The target is an NYN domain-containing protein.

Target sequence: MIFYPQERIGLFIDGSNLYAAARALGFDIDYKRLLELFAAKGRLIRAFYYTALVEDQEYSPIRPLVDWLDYNGYTMVTKPTKEFTDATGRRKIKGNMDIELAIDVMEMAPHLDHIVLFSGDGDFRRLVDAVQRKGLRVTVVSTVRSQPPMVADELRRQADTFIELLDLEPSIARAPLHREPPPSALAASHHDDDDEDDEDDEDEDDQIDQYMPK

Starting binder sequence: RRSRAARRMDRLQQIIMDHIDDLPQELKDEFEQFLEDMAHLDLSPREIRRRFRRFQRRQVRKHPDFFERARR

Computed backbone of the complex, before any changes:
């Protein structure tokens, strides 16, 4: 048994890493079901979700997600960061949450028996080792079933338990929904750089305002 | 400073949260996924605005009774 019912459990979710893993596996995560799954395995103390927040942006799509997941039982941890354009012309967010996550893990360690790390990033190997030396058990959730695999071998080998994310699908997946496809990398970067005419889309907003508070 | 699109997103989210107890389950599920996609896909500001407008229109069309009840 990899979980004991009396264990104090902490979830530590690398938001963008988990999103990318689930997308690569072809399913969407129901975050309420994810929380319920681990609450059934032991004494769930906290579930932390880590994501960068783009600094000085007039509109940040991450802020509504932060508010939503916070309402739904997650402790949200954000860090201001900057947006940039990579060598392929795609817009990227500079920065990661590794340090923030690691500090929280080490500060929470006296209050936990078992941490569940949702990331495949090999940079966490030393953190996992340090937490284990404090007497905690560490489960890593990521995937070897995507192409390419998204978990570093050294991280998987360091963990006390590795859970393949695809094996969780029956327990945490959302039913298929209508979704728009991701943009192509070249089209997205080219579109973002040159286009200033959004007026056609704005005219449609007037009808929706009729059904919303002023 | 917030754009018009940001203010409309806040209004939609406020309506959803104010009526969470009678929210259609499909709308709740689609909203969470929409927010996650907007946050983690590498989208331009224009594409974010376009997807948000399409999402809003679709939800009003699919759940007219909900949005009628939420009207002020």
């Amino acid at each position: 048994m990899i979980f004991y019912p009396q264990e104090r459990i902490g979830l530590f979710i690398d938001g963008s890493n988990l999103y990318a893993a689930a997308r690569a596996l072809g399913f969407d995560i129901d975050y309420k079901r994810l929380l319920e799954l681990f609450a059934a395995k032991g004494r769930l103390i906290r579930a932390f979700y880590y994501t960068a927040l783009v600094e000085d942006q007039e509109y940040s799509p991450i802020r509504p997600l932060v508010d939503w997941l916070d309402y739904n039982g997650y402790t949200m941890v954000t860090k201001p960061t900057k947006e940039f354009t990579d060598a392929t012309g795609r817009r990227k967010i500079k920065g990661n949450m590794d340090i923030e996550l690691a500090i929280d893990v080490m500060e929470m360690a006296p209050h936990l028996d078992h941490i569940v790390l949702f990331s495949g990033d090999g940079d966490f190997r030393r953190l996992v080792d340090a937490v284990q030396r404090k007497g905690l058990r560490v489960t890593v959730v990521s995937t070897v079933r995507s192409q390419p695999p998204m978990v570093a071998d050294e991280l998987r080998r360091q963990a006390d338990t590795f859970i393949e994310l695809l094996d969780l699908e029956p327990s945490i997946a959302r039913a298929p929904l209508h979704r728009e496809p991701p943009p192509s990398a070249l089209a997205a970067s080219h579109h973002d750089d040159d286009d200033e005419d959004d007026e056609d889309d704005e005219d449609e907003d007037d009808q929706i305002d009729q059904y919303m508070p002023k | 400073r917030r754009s018009r699109a940001a203010r409309r997103m806040d209004r939609l989210q406020q309506i959803i949260m104010d009526h969470i107890d009678d929210l259609p389950q499909e709308l709740k599920d689609e909203f969470e996924q929409f927010l996650e996609d907007m946050a983690h896909l590498d989208l331009s500001p224009r594409e974010i605005r376009r997807r948000f407008r399409r999402f809003q229109r679709r939800q009003v069309r699919k759940h007219p009774d909900f949005f009628e009840r939420a009207r002020r």

All structures and binding effects described here, however plausible, are computed rather than measured.

The first mutant has leucine in place of the binder's Glu36, and its predicted interaction with the target benefits. In helix 2, the glutamate lies against target Tyr19 and Tyr31 and hydrogen-bonds to the latter. Leucine gives up that bond but keeps both tyrosine contacts and adds target Leu65. These largely nonpolar surroundings probably suit a hydrocarbon better than a carboxylate, which is costly to remove from water. This mutant becomes the working design, which changes only when a later mutant improves on it.

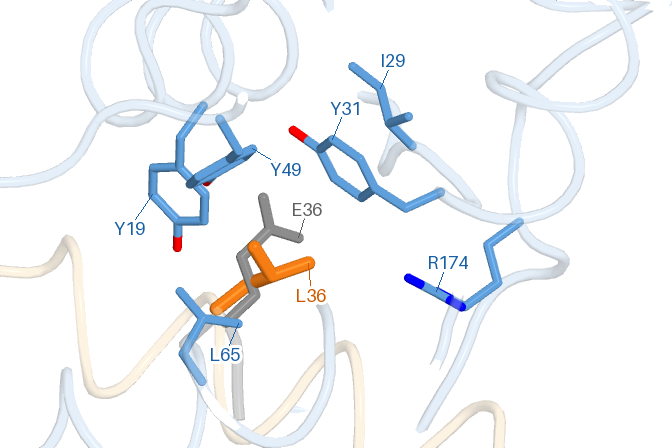
Leucine (orange) in place of Glu36 (gray), with target Tyr19, Tyr31 and Leu65 in blue. Throughout, dashed lines are the polar contacts of just the one model drawn; only those that persist from model to model count as bonds in the text.

With alanine in place of Leu36, proline in place of Leu41 and glutamate in place of Arg58, the binder is predicted to be far poorer than the working design. The original residues touch target Tyr19, Tyr31 and Leu65 (position 36), Tyr19 and Arg23 (position 41), and His178 (position 58). The mutant cannot be placed reliably on the target, so its contacts are unknown. Lost packing or a proline-constrained loop could contribute, but no single substitution can be blamed.

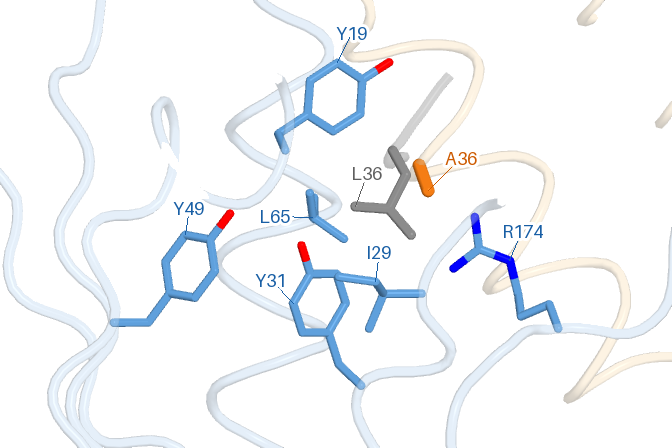
Alanine in place of Leu36, with target Tyr19, Tyr31 and Leu65.

Histidine in place of the binder's Arg50 basically leaves predicted binding where it is. The arginine, in helix 3, rests against target Asp197, whereas histidine finds no lasting partner. This contact with the target's acidic tail appears dispensable.

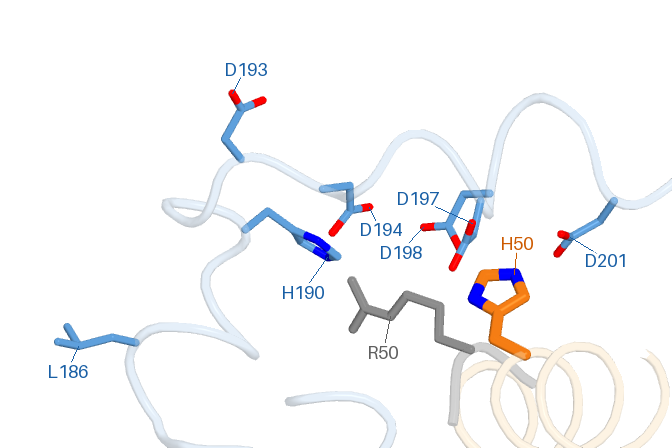
Histidine in place of Arg50, with target Asp194, Asp197 and Asp198.

With glutamine in place of the binder's Ala6, the modelled interaction is essentially unaffected. This helix 1 position trades contact with target Tyr59 for a hydrogen bond to the backbone of target Ser60, while binder Ser3 loses its bond to target Glu58. The gain and losses may offset one another.

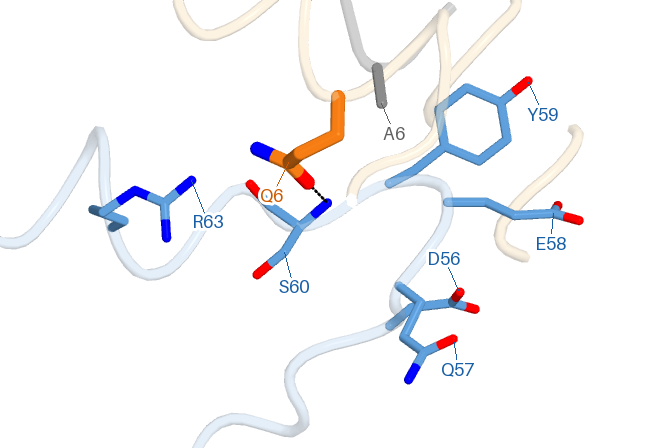
Glutamine in place of Ala6, with target Glu58, Tyr59 and Ser60.

A binder with phenylalanine in place of His40, glutamate in place of Pro45 and lysine in place of Arg50 is expected to be on par with the working design. Phenylalanine keeps the helix 2 contacts with target Gly15, Ser16 and Tyr19, and exchanges a hydrogen bond to target Tyr49 for packing against Tyr49 and Leu65. Position 45 leaves target Arg91 and brings a negative charge near target Glu58, while the lysine forms a salt bridge with target Asp197. Opposing effects could be hidden here.

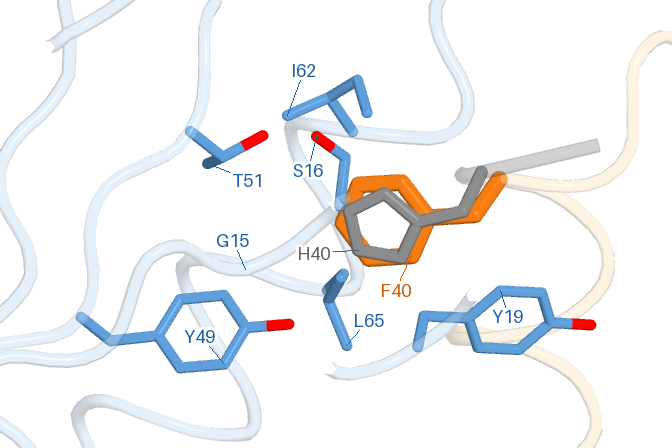
Phenylalanine in place of His40, with target Gly15, Ser16, Tyr19 and Tyr49.

Glutamine in place of the binder's Ile20 pushes predicted binding neither up nor down. From the loop after helix 1, both side chains lie against target Trp68 and Tyr71, suggesting that this contact does not demand a strictly hydrophobic residue.

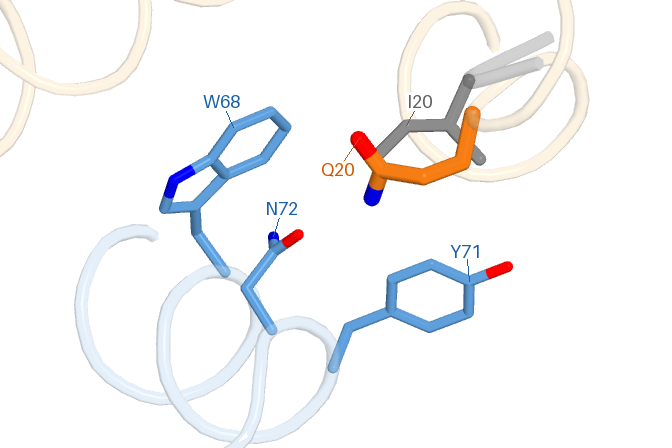
Glutamine in place of Ile20, with target Trp68 and Tyr71.

With tryptophan in place of the binder's Leu23, the predicted interaction suffers. Leucine, in the same loop, touches target Trp68, but tryptophan holds no consistent contact with the target. The bulky ring probably cannot fit where leucine does, and gains elsewhere, including a salt bridge from binder Arg53 to target Asp201, do not compensate.

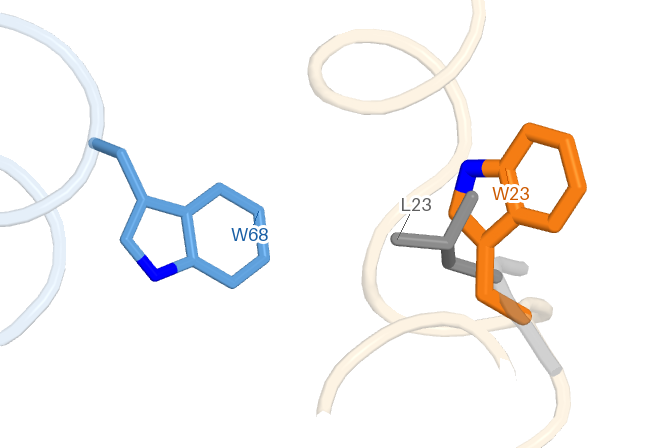
Tryptophan in place of Leu23, with target Trp68.

Glutamate in place of Arg8, glutamine in place of Asp42 and alanine in place of Glu47 give a binder predicted to roughly match the working design. Position 8 loses a salt bridge to target Glu199, position 47 loses contact with target Pro183, and position 42 still only grazes target Arg91 and Lys92. The binder shifts on the target, apparently accommodating these losses.

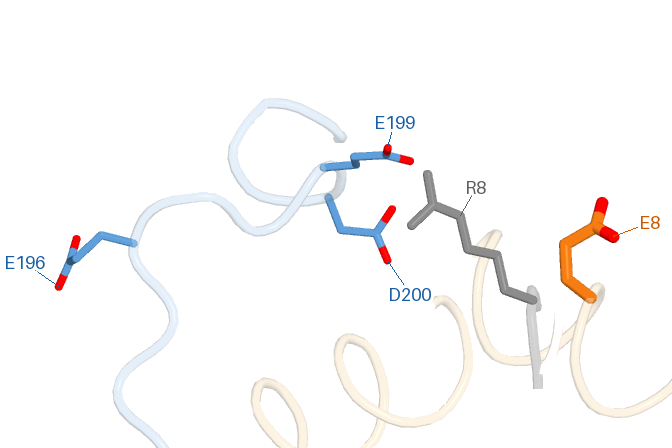
Glutamate in place of Arg8, with target Glu196, Glu199 and Asp200.

Lysine in place of the binder's Asp37 pushes predicted binding sharply downward. The helix 2 aspartate hydrogen-bonds to target Tyr19 and forms a salt bridge with target Arg179. Lysine does neither and merely brushes the tyrosine. Nearby, binder Glu32 loses its packing against target Arg174, and binder Gln33 loses its hydrogen bond to that arginine. Reversing the charge probably unsettles a whole polar network around the target's arginines.

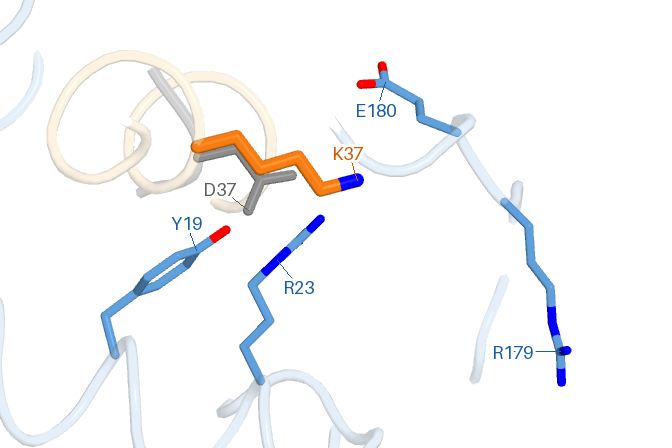
Lysine in place of Asp37, with target Tyr19, Arg23 and Arg179.

With alanine in place of the binder's Ile48, the computed interaction is little affected. Isoleucine in helix 3 sits against target Tyr59 and Pro61, whereas alanine scarcely reaches the tyrosine. The binder shifts, and its Ala6 and Met9 also leave Tyr59, so packing on this target residue seems to contribute little.

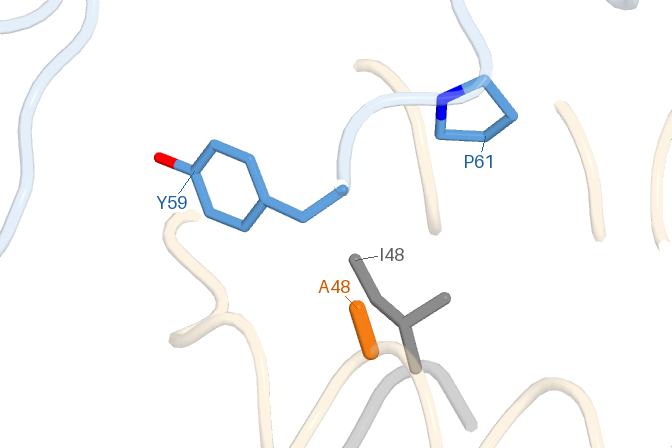
Alanine in place of Ile48, with target Tyr59 and Pro61.

A binder with glutamate in place of Leu41 is expected to bind about as well as the working design. This loop position loses contact with target Arg23 but stays against target Tyr19 and adds a hydrogen bond to it, plausibly an even exchange.

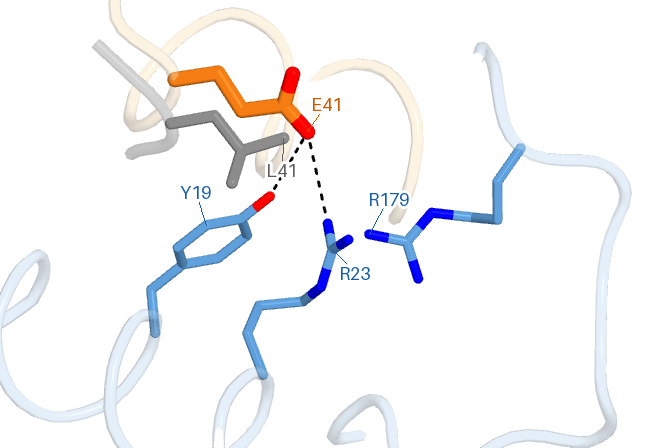
Glutamate in place of Leu41, with target Tyr19 and Arg23.

Alanine in place of the binder's Arg2 basically does not move predicted binding. The arginine, near the chain's start, only skims target Glu58, and alanine has no regular partner. There is presumably little to lose here.

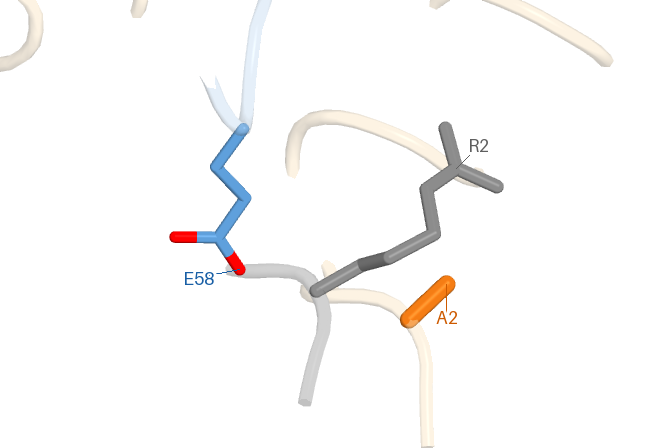
Alanine in place of Arg2, with target Glu58.

With glutamate in place of each of the binder's Ala6, Gln33 and Arg46, the modelled interaction suffers. Position 6 still touches target Tyr59, and position 46 loses only a marginal contact with target Asp197. Position 33, in helix 2, gains a salt bridge to target Arg179, but loses its hydrogen bond to target Arg174 and its contact with target Leu177. It also sets a negative charge beside target Asp28. That repulsion is a plausible cause, although the substitutions are not tested separately.

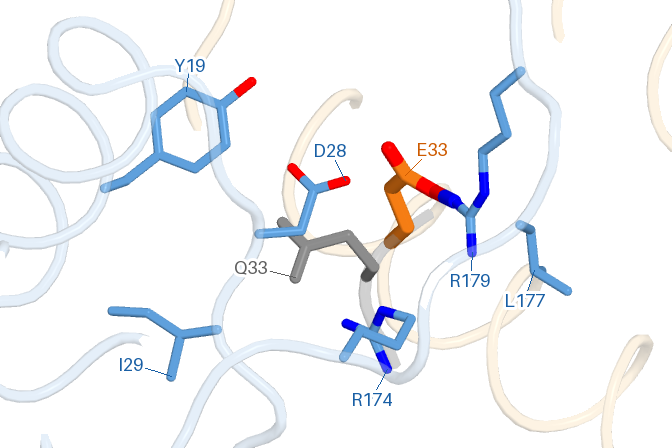
Glutamate in place of Gln33, with target Asp28, Arg174, Leu177 and Arg179.

Aspartate in place of Glu32, tryptophan in place of His40 and lysine in place of Arg54 yield a binder predicted to be level with the working design. The shorter acid retains its links to target Trp68 and Arg174 but loses target Tyr31. Tryptophan preserves histidine's contacts, including the hydrogen bond to target Tyr49, and adds target Thr51 and Leu65. Lysine gives up the salt bridge to target Glu180. The binder settles differently, and the added packing may balance the losses.

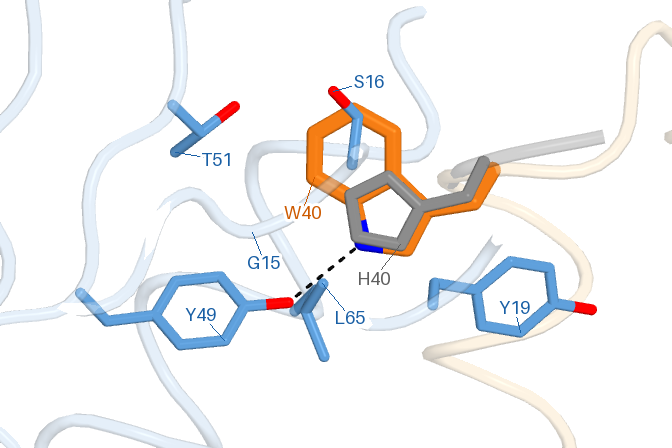
Tryptophan in place of His40, with target Tyr19, Tyr49, Thr51 and Leu65.

Tyrosine in place of the binder's Ala39 pushes predicted binding downward. Alanine in helix 2 touches target Ile62, and tyrosine reaches both Ile62 and Leu65. These contacts do not explain the decline, though the large ring may crowd a closely fitted helix.

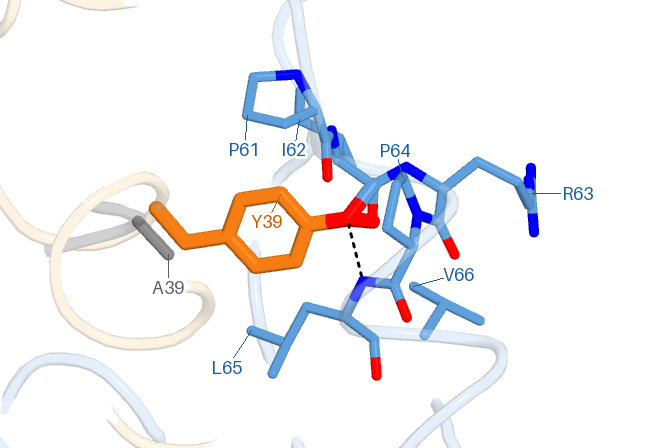
Tyrosine in place of Ala39, with target Ile62 and Leu65.

With phenylalanine in place of the binder's Leu12, histidine in place of Gln13 and glycine in place of Asp42, the predicted interaction benefits. In helix 1, phenylalanine reaches target Met212, where leucine has no stable contact. Histidine stays against target Pro64 but hydrogen-bonds to target Asp67 instead of the proline's backbone. Loop position 42 remains at the fringe, near target Arg91. Binder Met17 also moves from target Tyr71 to Asp67, and binder Asp21 gains a hydrogen bond to that tyrosine. Better seating of helix 1 may explain the gain, but the credit belongs to the set, and all three substitutions enter the working design.

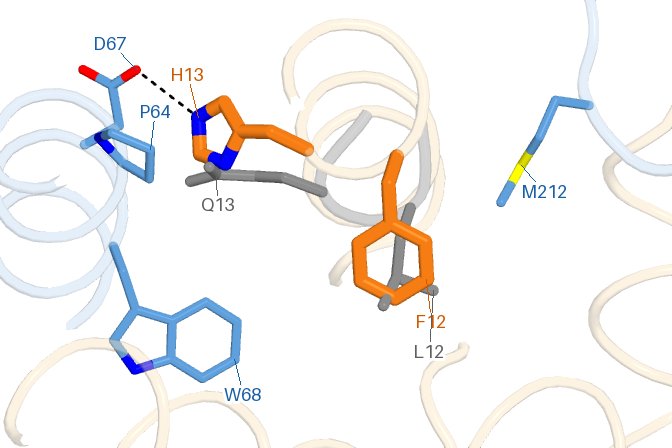
Histidine in place of Gln13 and phenylalanine in place of Leu12, with target Pro64, Asp67 and Met212.

A binder with leucine in place of Ile15 and glutamate in place of both Leu41 and Pro45 is expected to be on par with this new working design. Leucine makes fuller contact with target Met212 and Pro213. Position 41 trades target Arg23 for a hydrogen bond to target Tyr19 and a salt bridge to target Arg179. Position 45 leaves the edge of target Arg91 for target Gln57 and the backbone of Glu58. Added contacts evidently need not strengthen predicted binding.

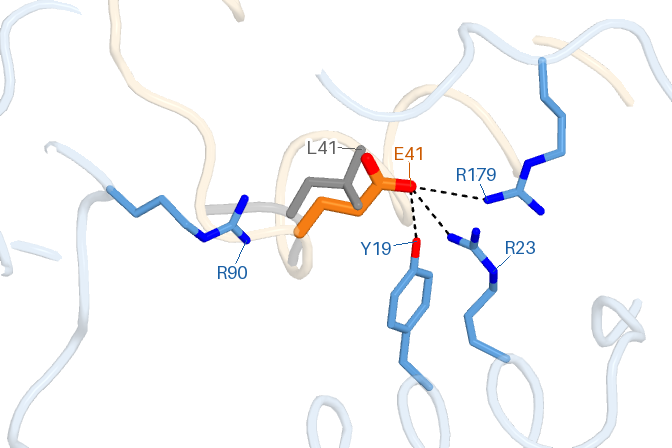
Glutamate in place of Leu41, with target Tyr19, Arg23 and Arg179.

Valine in place of the binder's Ala5, aspartate in place of Arg8 and glutamate in place of Arg50 leave predicted binding basically unmoved. Position 8 loses target Ile208, position 50 loses its faint contact with target Asp197 and Asp198, and none of the new side chains engages the target consistently. Binder Arg46 gains a salt bridge to target Asp194, suggesting that the acidic tail can find alternative partners.

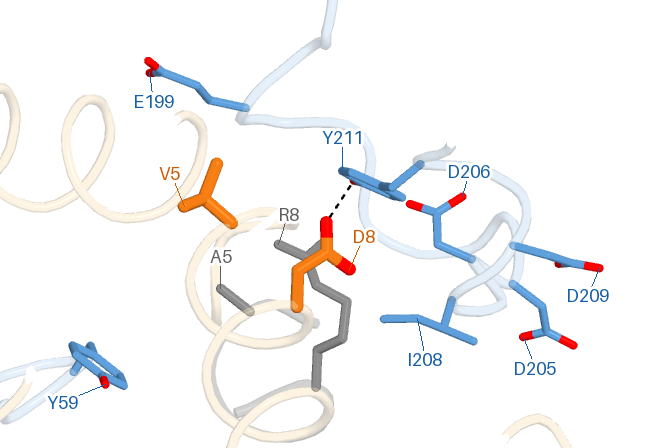
Aspartate in place of Arg8 and valine in place of Ala5, with target Tyr59, Asp205 and Ile208.

The best design overall therefore carries Phe12, His13, Leu36 and Gly42, and it is predicted to bind far better than the starting binder.

Final binder sequence: RRSRAARRMDRFHQIIMDHIDDLPQELKDEFEQFLLDMAHLGLSPREIRRRFRRFQRRQVRKHPDFFERARR

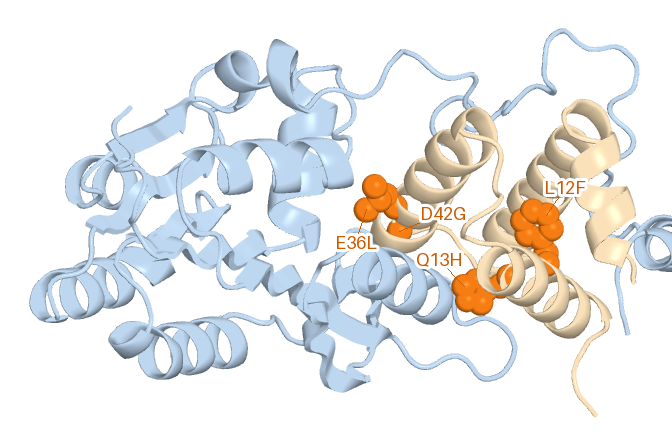
The final complex, with the target in pale blue, the binder in pale orange and the substituted side chains as orange spheres.

For this target, the predictions favor an interface built around binder helix 2. The clearest preferences are for a hydrophobic leucine at position 36, among target Tyr19, Tyr31 and Leu65, and an acidic residue at 37, facing target Tyr19 and Arg179. They also favor a small side chain at 39 and, less certainly, neutral glutamine at 33. Within combined substitutions, position 40 accepts other aromatic rings and position 32 a shorter acid. Binder Ile16, Leu23, Phe31 and Leu35 supply nonpolar packing around target Trp68. Phenylalanine at 12 and histidine at 13, reaching target Met212 and Asp67, are favored as a set with glycine at 42.

The predictions argue against a positive charge at binder position 37, bulky rings at 23 or 39, and the combination of alanine at 36, proline at 41 and glutamate at 58. Binder positions 2, 20, 48 and 50 tolerate the substitutions tried, and individual salt bridges to the target's acidic tail appear to matter much less than the fit and charge of helix 2.